Client: The target is a proteinase inhibitor I42 chagasin domain-containing protein from Methanosarcinaceae.

Target sequence: MIKKPFTIQFPENPVSGFSWDIATSNGLQIMRDRFVPEDEEQTGSGGYRIWDIRVTSQGSQKITGTYRRGNQIASCFEINIDAE

Starting nanobody: EVQLVESGGGLVQPGRSLTLSCAASGFTFSDYNSGWYRQAPGKQRELVAAIFGGITMYADSVKGRFTISRDNAKNSIYLQMNSLRPEDTALYYCAARDHDKDKMYWGQGTQVTVSS

In silico complex, binder last:
Amino acid sequence: MIKKPFTIQFPENPVSGFSWDIATSNGLQIMRDRFVPEDEEQTGSGGYRIWDIRVTSQGSQKITGTYRRGNQIASCFEINIDAE
Amino acid sequence: EVQLVESGGGLVQPGRSLTLSCAASGFTFSDYNSGWYRQAPGKQRELVAAIFGGITMYADSVKGRFTISRDNAKNSIYLQMNSLRPEDTALYYCAARDHDKDKMYWGQGTQVTVSS
């Protein structure tokens, strides 16, 4: 039986040239990866990068992300997940 | 009408605790990926904690200090923040994701300031 995926999101402004690169531990599977603008009528306003992620193994899992443009890193995140 | 109302923010000294609350109307938290995000001045809004089904999530910077919980009878989520540090200073937002509409609902935010 397939469990429903969970979702995380982070701000992203594609016009700036920065984007999120993420990695997951082995017990997670990325199901969707998309950009959703905050205001669809206002070009260049930015929005959110959104991932739907399924847990494929119980226990502790991790997601890491880097917001970068080439060699420039503007932000990072690390999320710890406990899954039953 | 969907509404999220945060409360519990304030000015506290380092090492102290706060509990944030978020009450929802117009939808049921148990059906949604729900959580807390924060934004400090000059930084991007970031996930702090979230809860959905049998899954809890924490930013590494708060793991072991913060605890998210949900009370379905009150249609509310909570963030227990212990051992607060100056770097936890931010505007904290309650949020819930509507998967069907691919849309995030946000509260207006509650300010947490950790300072001597």

Consultant: All the structures and outcomes we discuss are computed predictions, not laboratory measurements.

Client: Numbering each chain sequentially, what does the binder mutation Y58->F in CDR2 do?

Consultant: Predicted affinity is about the same, so the starting design stays. Either residue makes a backbone-to-backbone hydrogen bond with target N80, a contact that does not involve the tyrosine hydroxyl.

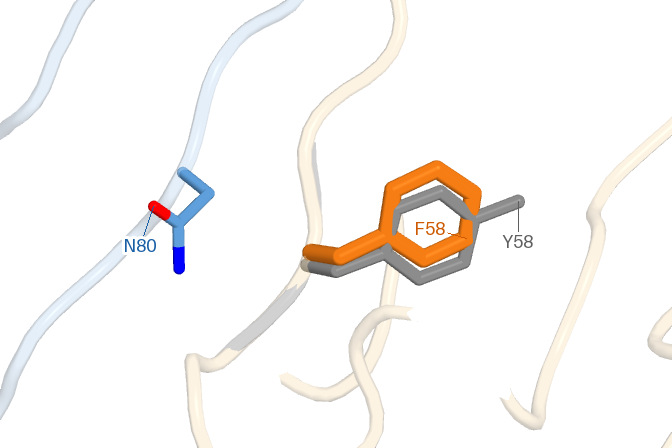
Y58->F beside target N80, with the old side chain gray, the new one orange and target residues blue. Dashes in these pictures mark polar contacts in a single prediction; a bond that most other predictions lack is treated as absent in the text.

Client: What about D102->Q in CDR3?

Consultant: Predicted affinity is lower. Binder D102 forms a salt bridge with target R34, whereas glutamine only grazes target R32 and R34. A negative charge appears useful beside these arginines, and the aspartate stays.

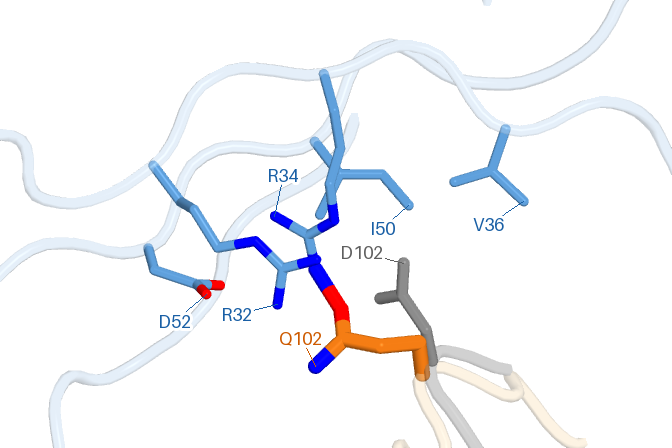
D102->Q with target R32, R34, V36, I50 and D52.

Client: And N33->L/R97->D, in CDR1 and CDR3?

Consultant: There is little change in predicted affinity, and neither is kept. Leucine trades a hydrogen bond to the target's T7 backbone for packing against F6. Aspartate removes a positive charge near target R34 and hydrogen-bonds to T7, but gives up the arginine's contacts with Q9 and I50. Gains and losses may cancel.

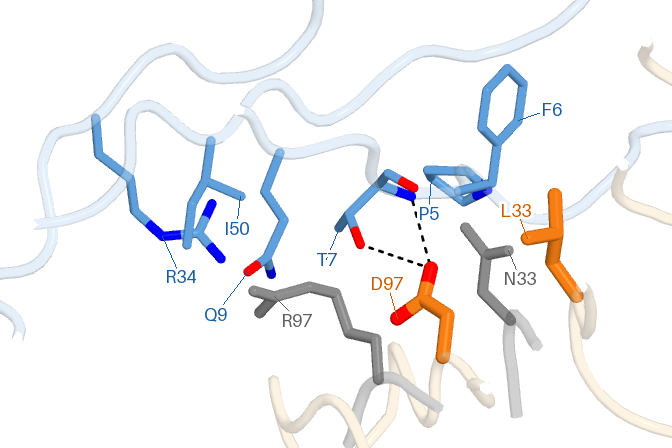
N33->L/R97->D with target F6, T7, Q9, R34 and I50.

Client: How does R97->F fare?

Consultant: Predicted affinity is higher, making this the best design so far. Phenylalanine lies against target T7, Q9 and I50, much where arginine does, without bringing a positive charge near R34. Binder N33 and Y37 also gain hydrogen bonds to target T7 and Q9, respectively. The likely benefit is covering this strand surface while avoiding repulsion.

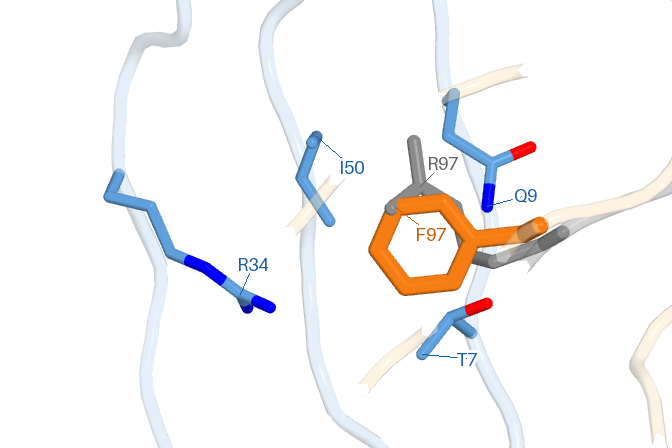
R97->F with target T7, Q9, R34 and I50.

Client: Building on that, what comes of Y58->F/F97->L?

Consultant: This variant has lower predicted affinity and is dropped. Position 58 keeps its backbone bond to target N80, but leucine reaches only T7, losing Q9 and I50. Since Y58->F alone makes little difference in the starting design, the smaller side chain at 97 is the likelier cause.

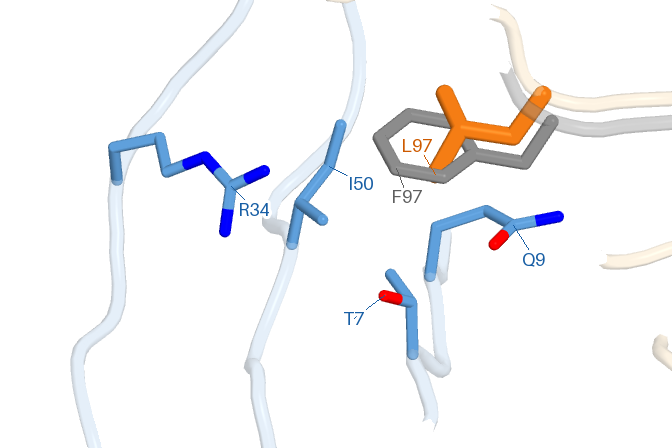
F97->L with target T7, Q9, R34 and I50.

Client: What happens with N33->M/H99->S, in CDR1 and CDR3?

Consultant: Predicted affinity holds roughly level, so the best design so far stands. Methionine rests against target F6 and T7 without asparagine's hydrogen bonds to T7. Serine loses histidine's packing with target P5 and its hydrogen bond to target D52. Either those contacts matter little or the methionine compensates.

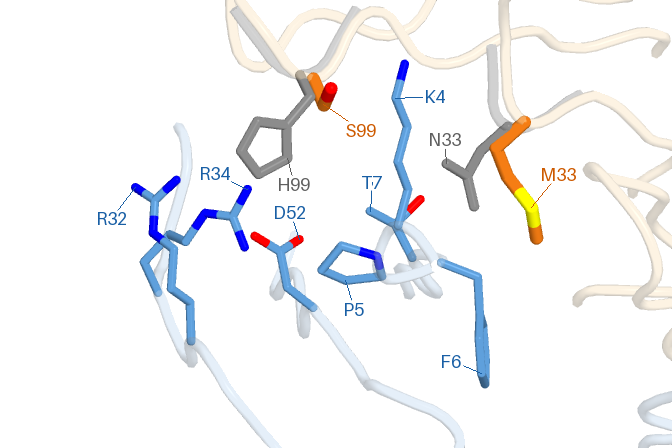
N33->M/H99->S with target residues including P5, F6, T7 and D52.

Client: And Y32->W/F52->Y, in CDR1 and CDR2?

Consultant: The pair gives higher predicted affinity, and both are carried forward. Tyrosine 52 preserves the ring's packing against target K4, P5 and F6 and adds a hydrogen bond to the K4 backbone. Binder H99 also gains contact with target K4. Position 32 has no stable target contact before or after. The new bond is a plausible explanation, but neither mutation is tested alone.

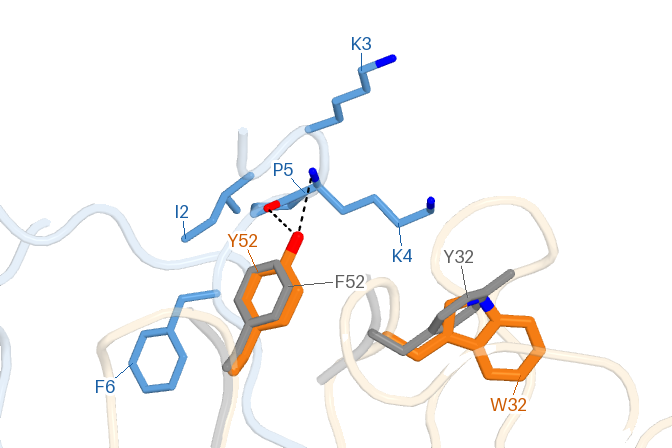
Y32->W/F52->Y with target I2, K3, K4, P5 and F6.

Client: What does I55->T/F97->I do, in CDR2 and CDR3?

Consultant: Predicted affinity is far lower, so neither stays. Binder I55 sits on a hydrophobic patch of target F6, V55 and A83. The more polar threonine loses V55, though it bonds to the target's E84 backbone. Isoleucine 97 keeps only target T7, and binder N33 loses its contacts with that residue. Poorer packing at both sites may contribute.

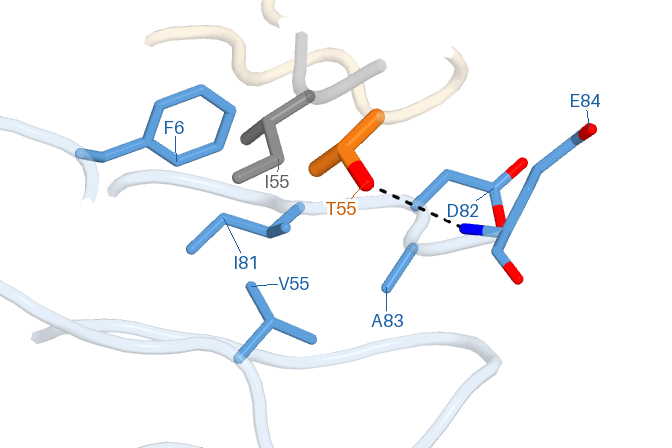
I55->T with target residues including F6, V55, A83 and E84.

Client: How about F97->W?

Consultant: It comes out lower in predicted affinity, and phenylalanine remains. Tryptophan still covers target T7 and I50 and adds a hydrogen bond to T7, but loses Q9. Binder Y37 also loses its hydrogen bonds to target Q9, and binder N33 one to target T7. The larger ring may disturb its neighbours.

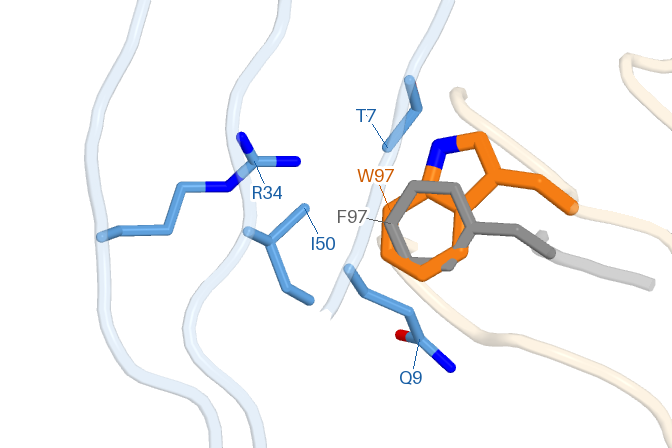
F97->W with target T7, Q9, R34 and I50.

Client: What is the result of N33->L/D102->A?

Consultant: Much lower predicted affinity, so the pair is discarded. Leucine touches target T7 but lacks asparagine's hydrogen bonds to P5 and T7. Alanine gives up the salt bridge to target R34 and packing with V36, and binder Y37 loses its bonds to target Q9. The missing charge fits the D102->Q result, although leucine may add to the damage.

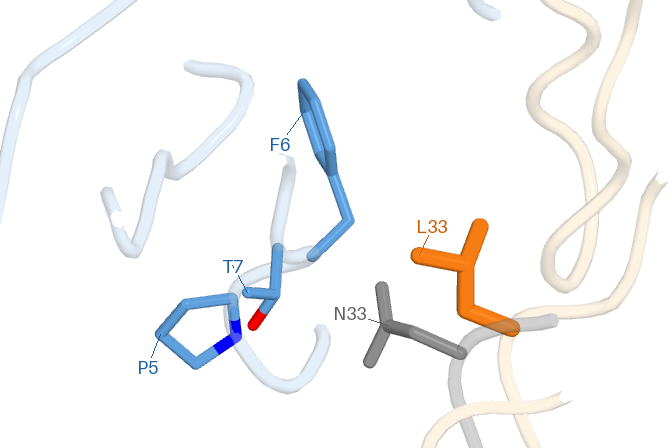
N33->L with target P5, F6 and T7.

Client: And Y52->D in CDR2?

Consultant: Predicted affinity is essentially unchanged, and tyrosine stays. Aspartate loses the contacts with target K4 and P5, but still meets F6 and finds a hydrogen bond to the T7 backbone. A ring seems dispensable here when another interaction replaces it.

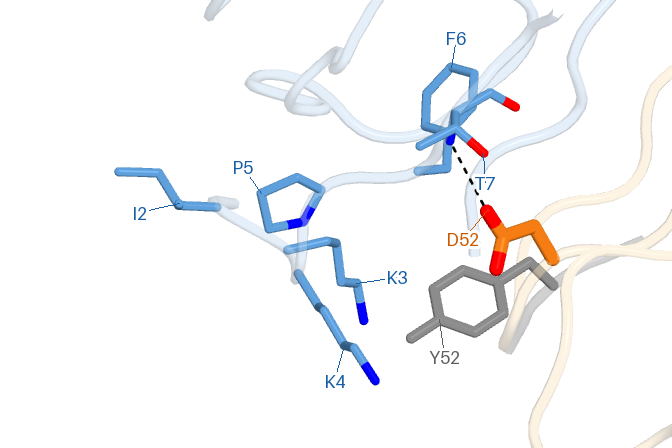
Y52->D with target residues including K4, P5, F6 and T7.

Client: What does N33->R do in CDR1?

Consultant: Predicted affinity is lower, so it is not kept. Arginine lies against target T7 without asparagine's hydrogen bonds or its F6 contact. Binder Y52 also loses its bond to target K4 and its packing with P5. Lost bonds at 33 may not be the whole reason, since the methionine variant tolerates that. A long, charged side chain probably fits poorly here.

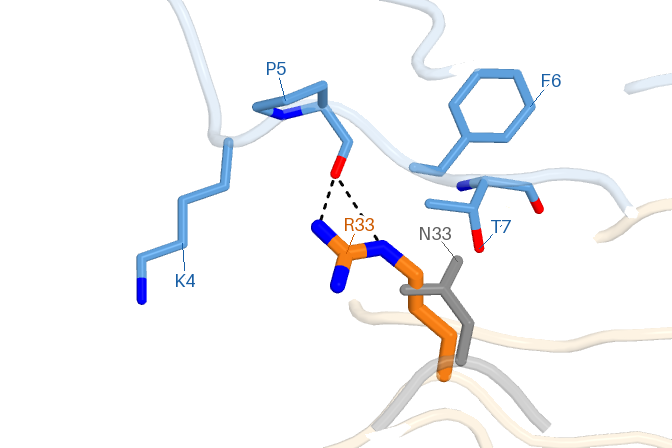
N33->R with target K4, P5, F6 and T7.

Client: How does A59->S/D102->G fare, in CDR2 and CDR3?

Consultant: Its predicted affinity is far lower, and both are dropped. Either residue at 59 only brushes target E78, I79 and N80. Glycine loses the salt bridge to target R34 and the V36 contact, while binder F97 and H99 lose contacts with target Q9 and D52, respectively. Removing the charge again looks costly, and glycine may also loosen CDR3.

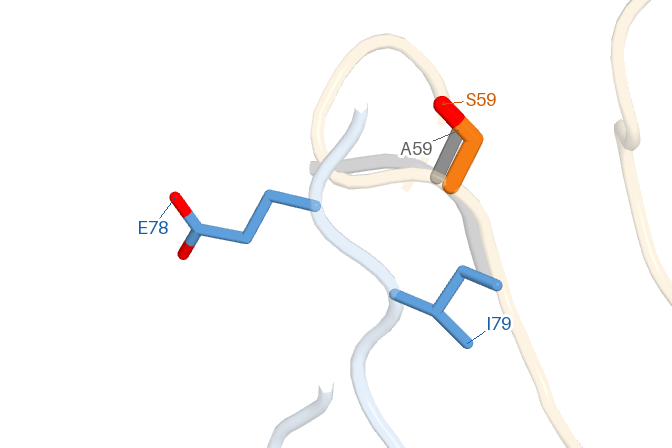
A59->S with target E78 and I79.

Client: What about Y58->N/A59->T, both in CDR2?

Consultant: Predicted affinity barely moves, so neither is adopted. Asparagine keeps the backbone bond to target N80, again suggesting that the side chain at 58 matters little. Threonine gains packing with target I79 while binder L47 loses it, perhaps an even exchange.

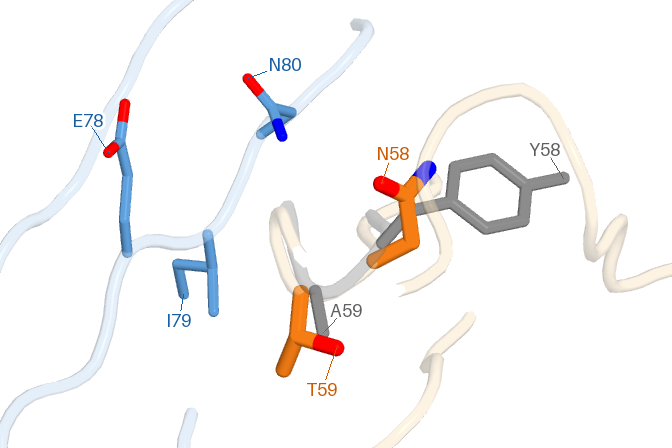
Y58->N/A59->T with target E78, I79 and N80.

Client: And N33->Q/T56->R, in CDR1 and CDR2?

Consultant: Predicted affinity is higher, and this becomes the best design so far. Arginine keeps the backbone bond to target D82 and adds a salt bridge to E84, while binder K63 gains one to target D82. Glutamine retains only the bond to the target's T7 backbone, and binder Y52 loses its bond to target K4. Charge pairing along this acidic stretch plausibly outweighs the losses, though the two mutations' effects cannot be separated.

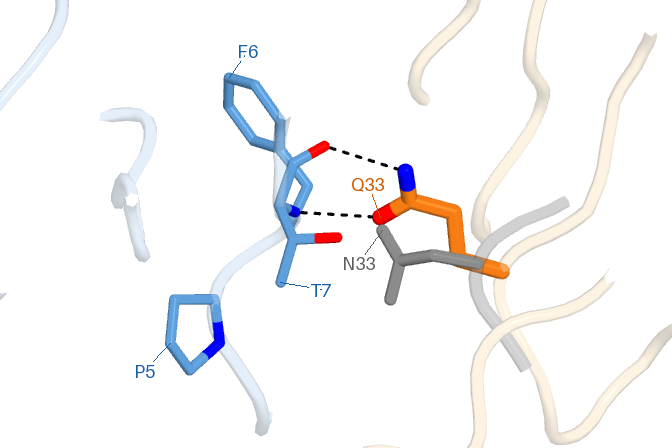
N33->Q with target P5, F6 and T7.

Client: From there, what does Y52->V/M57->A do in CDR2?

Consultant: It gives lower predicted affinity and is set aside. Valine keeps target F6 but no longer reaches K4 or P5. Alanine keeps target F6 and I81 but loses methionine's contact with I79. Both side chains shrink, and new contacts from binder Q33 and A50 to target F6 apparently fail to compensate.

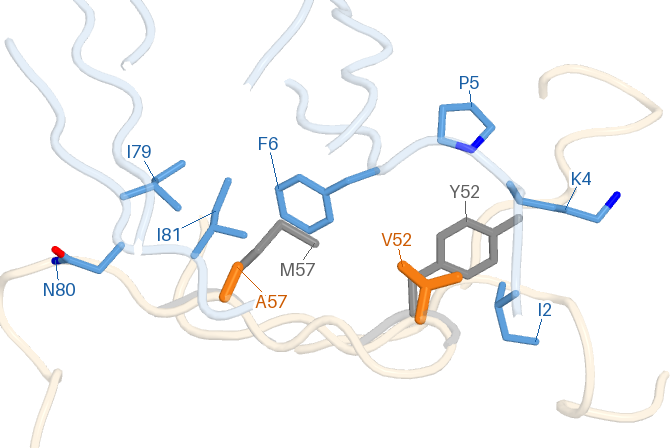
Y52->V/M57->A with target residues including K4, P5, F6, I79 and I81.

Client: And M57->S/H99->L, in CDR2 and CDR3?

Consultant: Predicted affinity is lower here too, so neither is kept. Small, polar serine holds target F6 but loses I79 and I81. Leucine settles against target K4 and P5, whereas histidine hardly engages the target in the best design so far. Since 99 gains contact, the lost hydrophobic packing at 57 is the likelier cause.

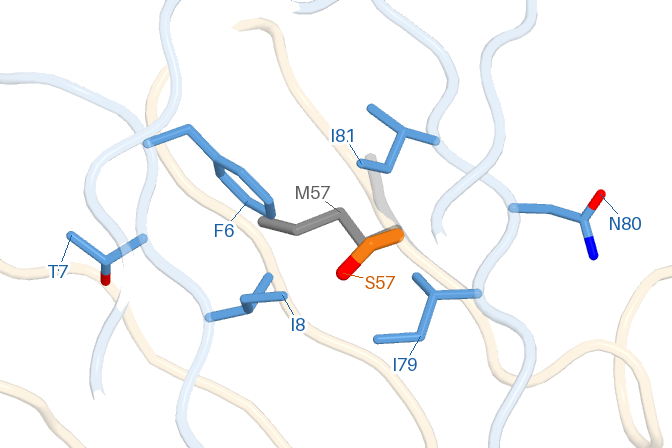
M57->S with target residues including F6, I79 and I81.

Client: Which design is best overall?

Consultant: The one carrying Y32->W/N33->Q/F52->Y/T56->R/R97->F. Its predicted affinity is far higher than the starting design's, and its interface is modelled with moderate confidence.

Its sequence: EVQLVESGGGLVQPGRSLTLSCAASGFTFSDWQSGWYRQAPGKQRELVAAIYGGIRMYADSVKGRFTISRDNAKNSIYLQMNSLRPEDTALYYCAAFDHDKDKMYWGQGTQVTVSS

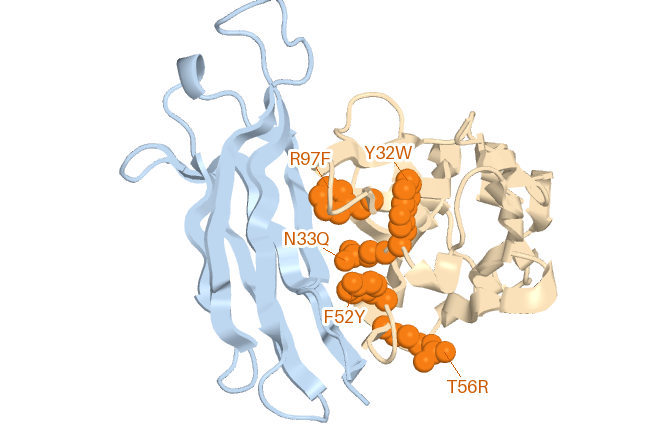
The whole complex, with the target pale blue, the binder pale orange and side chains that differ from the start as orange spheres.

Client: What does this target want from a binder?

Consultant: The predictions favor backbone pairing from binder positions 54, 56, 58 and 60 to target E84, D82, N80 and E78. The side chain at 58 can vary, while arginine at 56 appears to suit the nearby acids. Alongside, they favor sizeable hydrophobic residues, binder I55 and M57, over target F6, V55, I79 and I81. The evidence for 55, 56 and 57 comes only from paired mutations.

In CDR3, single mutations support phenylalanine at 97, against target T7 and I50, and aspartate at 102, opposite target R34. Binder positions 33 and 52 are more permissive, with glutamine bonding to the target's T7 backbone and tyrosine covering its K4, P5 and F6 in the best design.

The predictions argue against removing the charge at 102, placing arginine at 33 or 97, replacing F97 with tryptophan or a smaller aliphatic residue, and shrinking 55 or 57.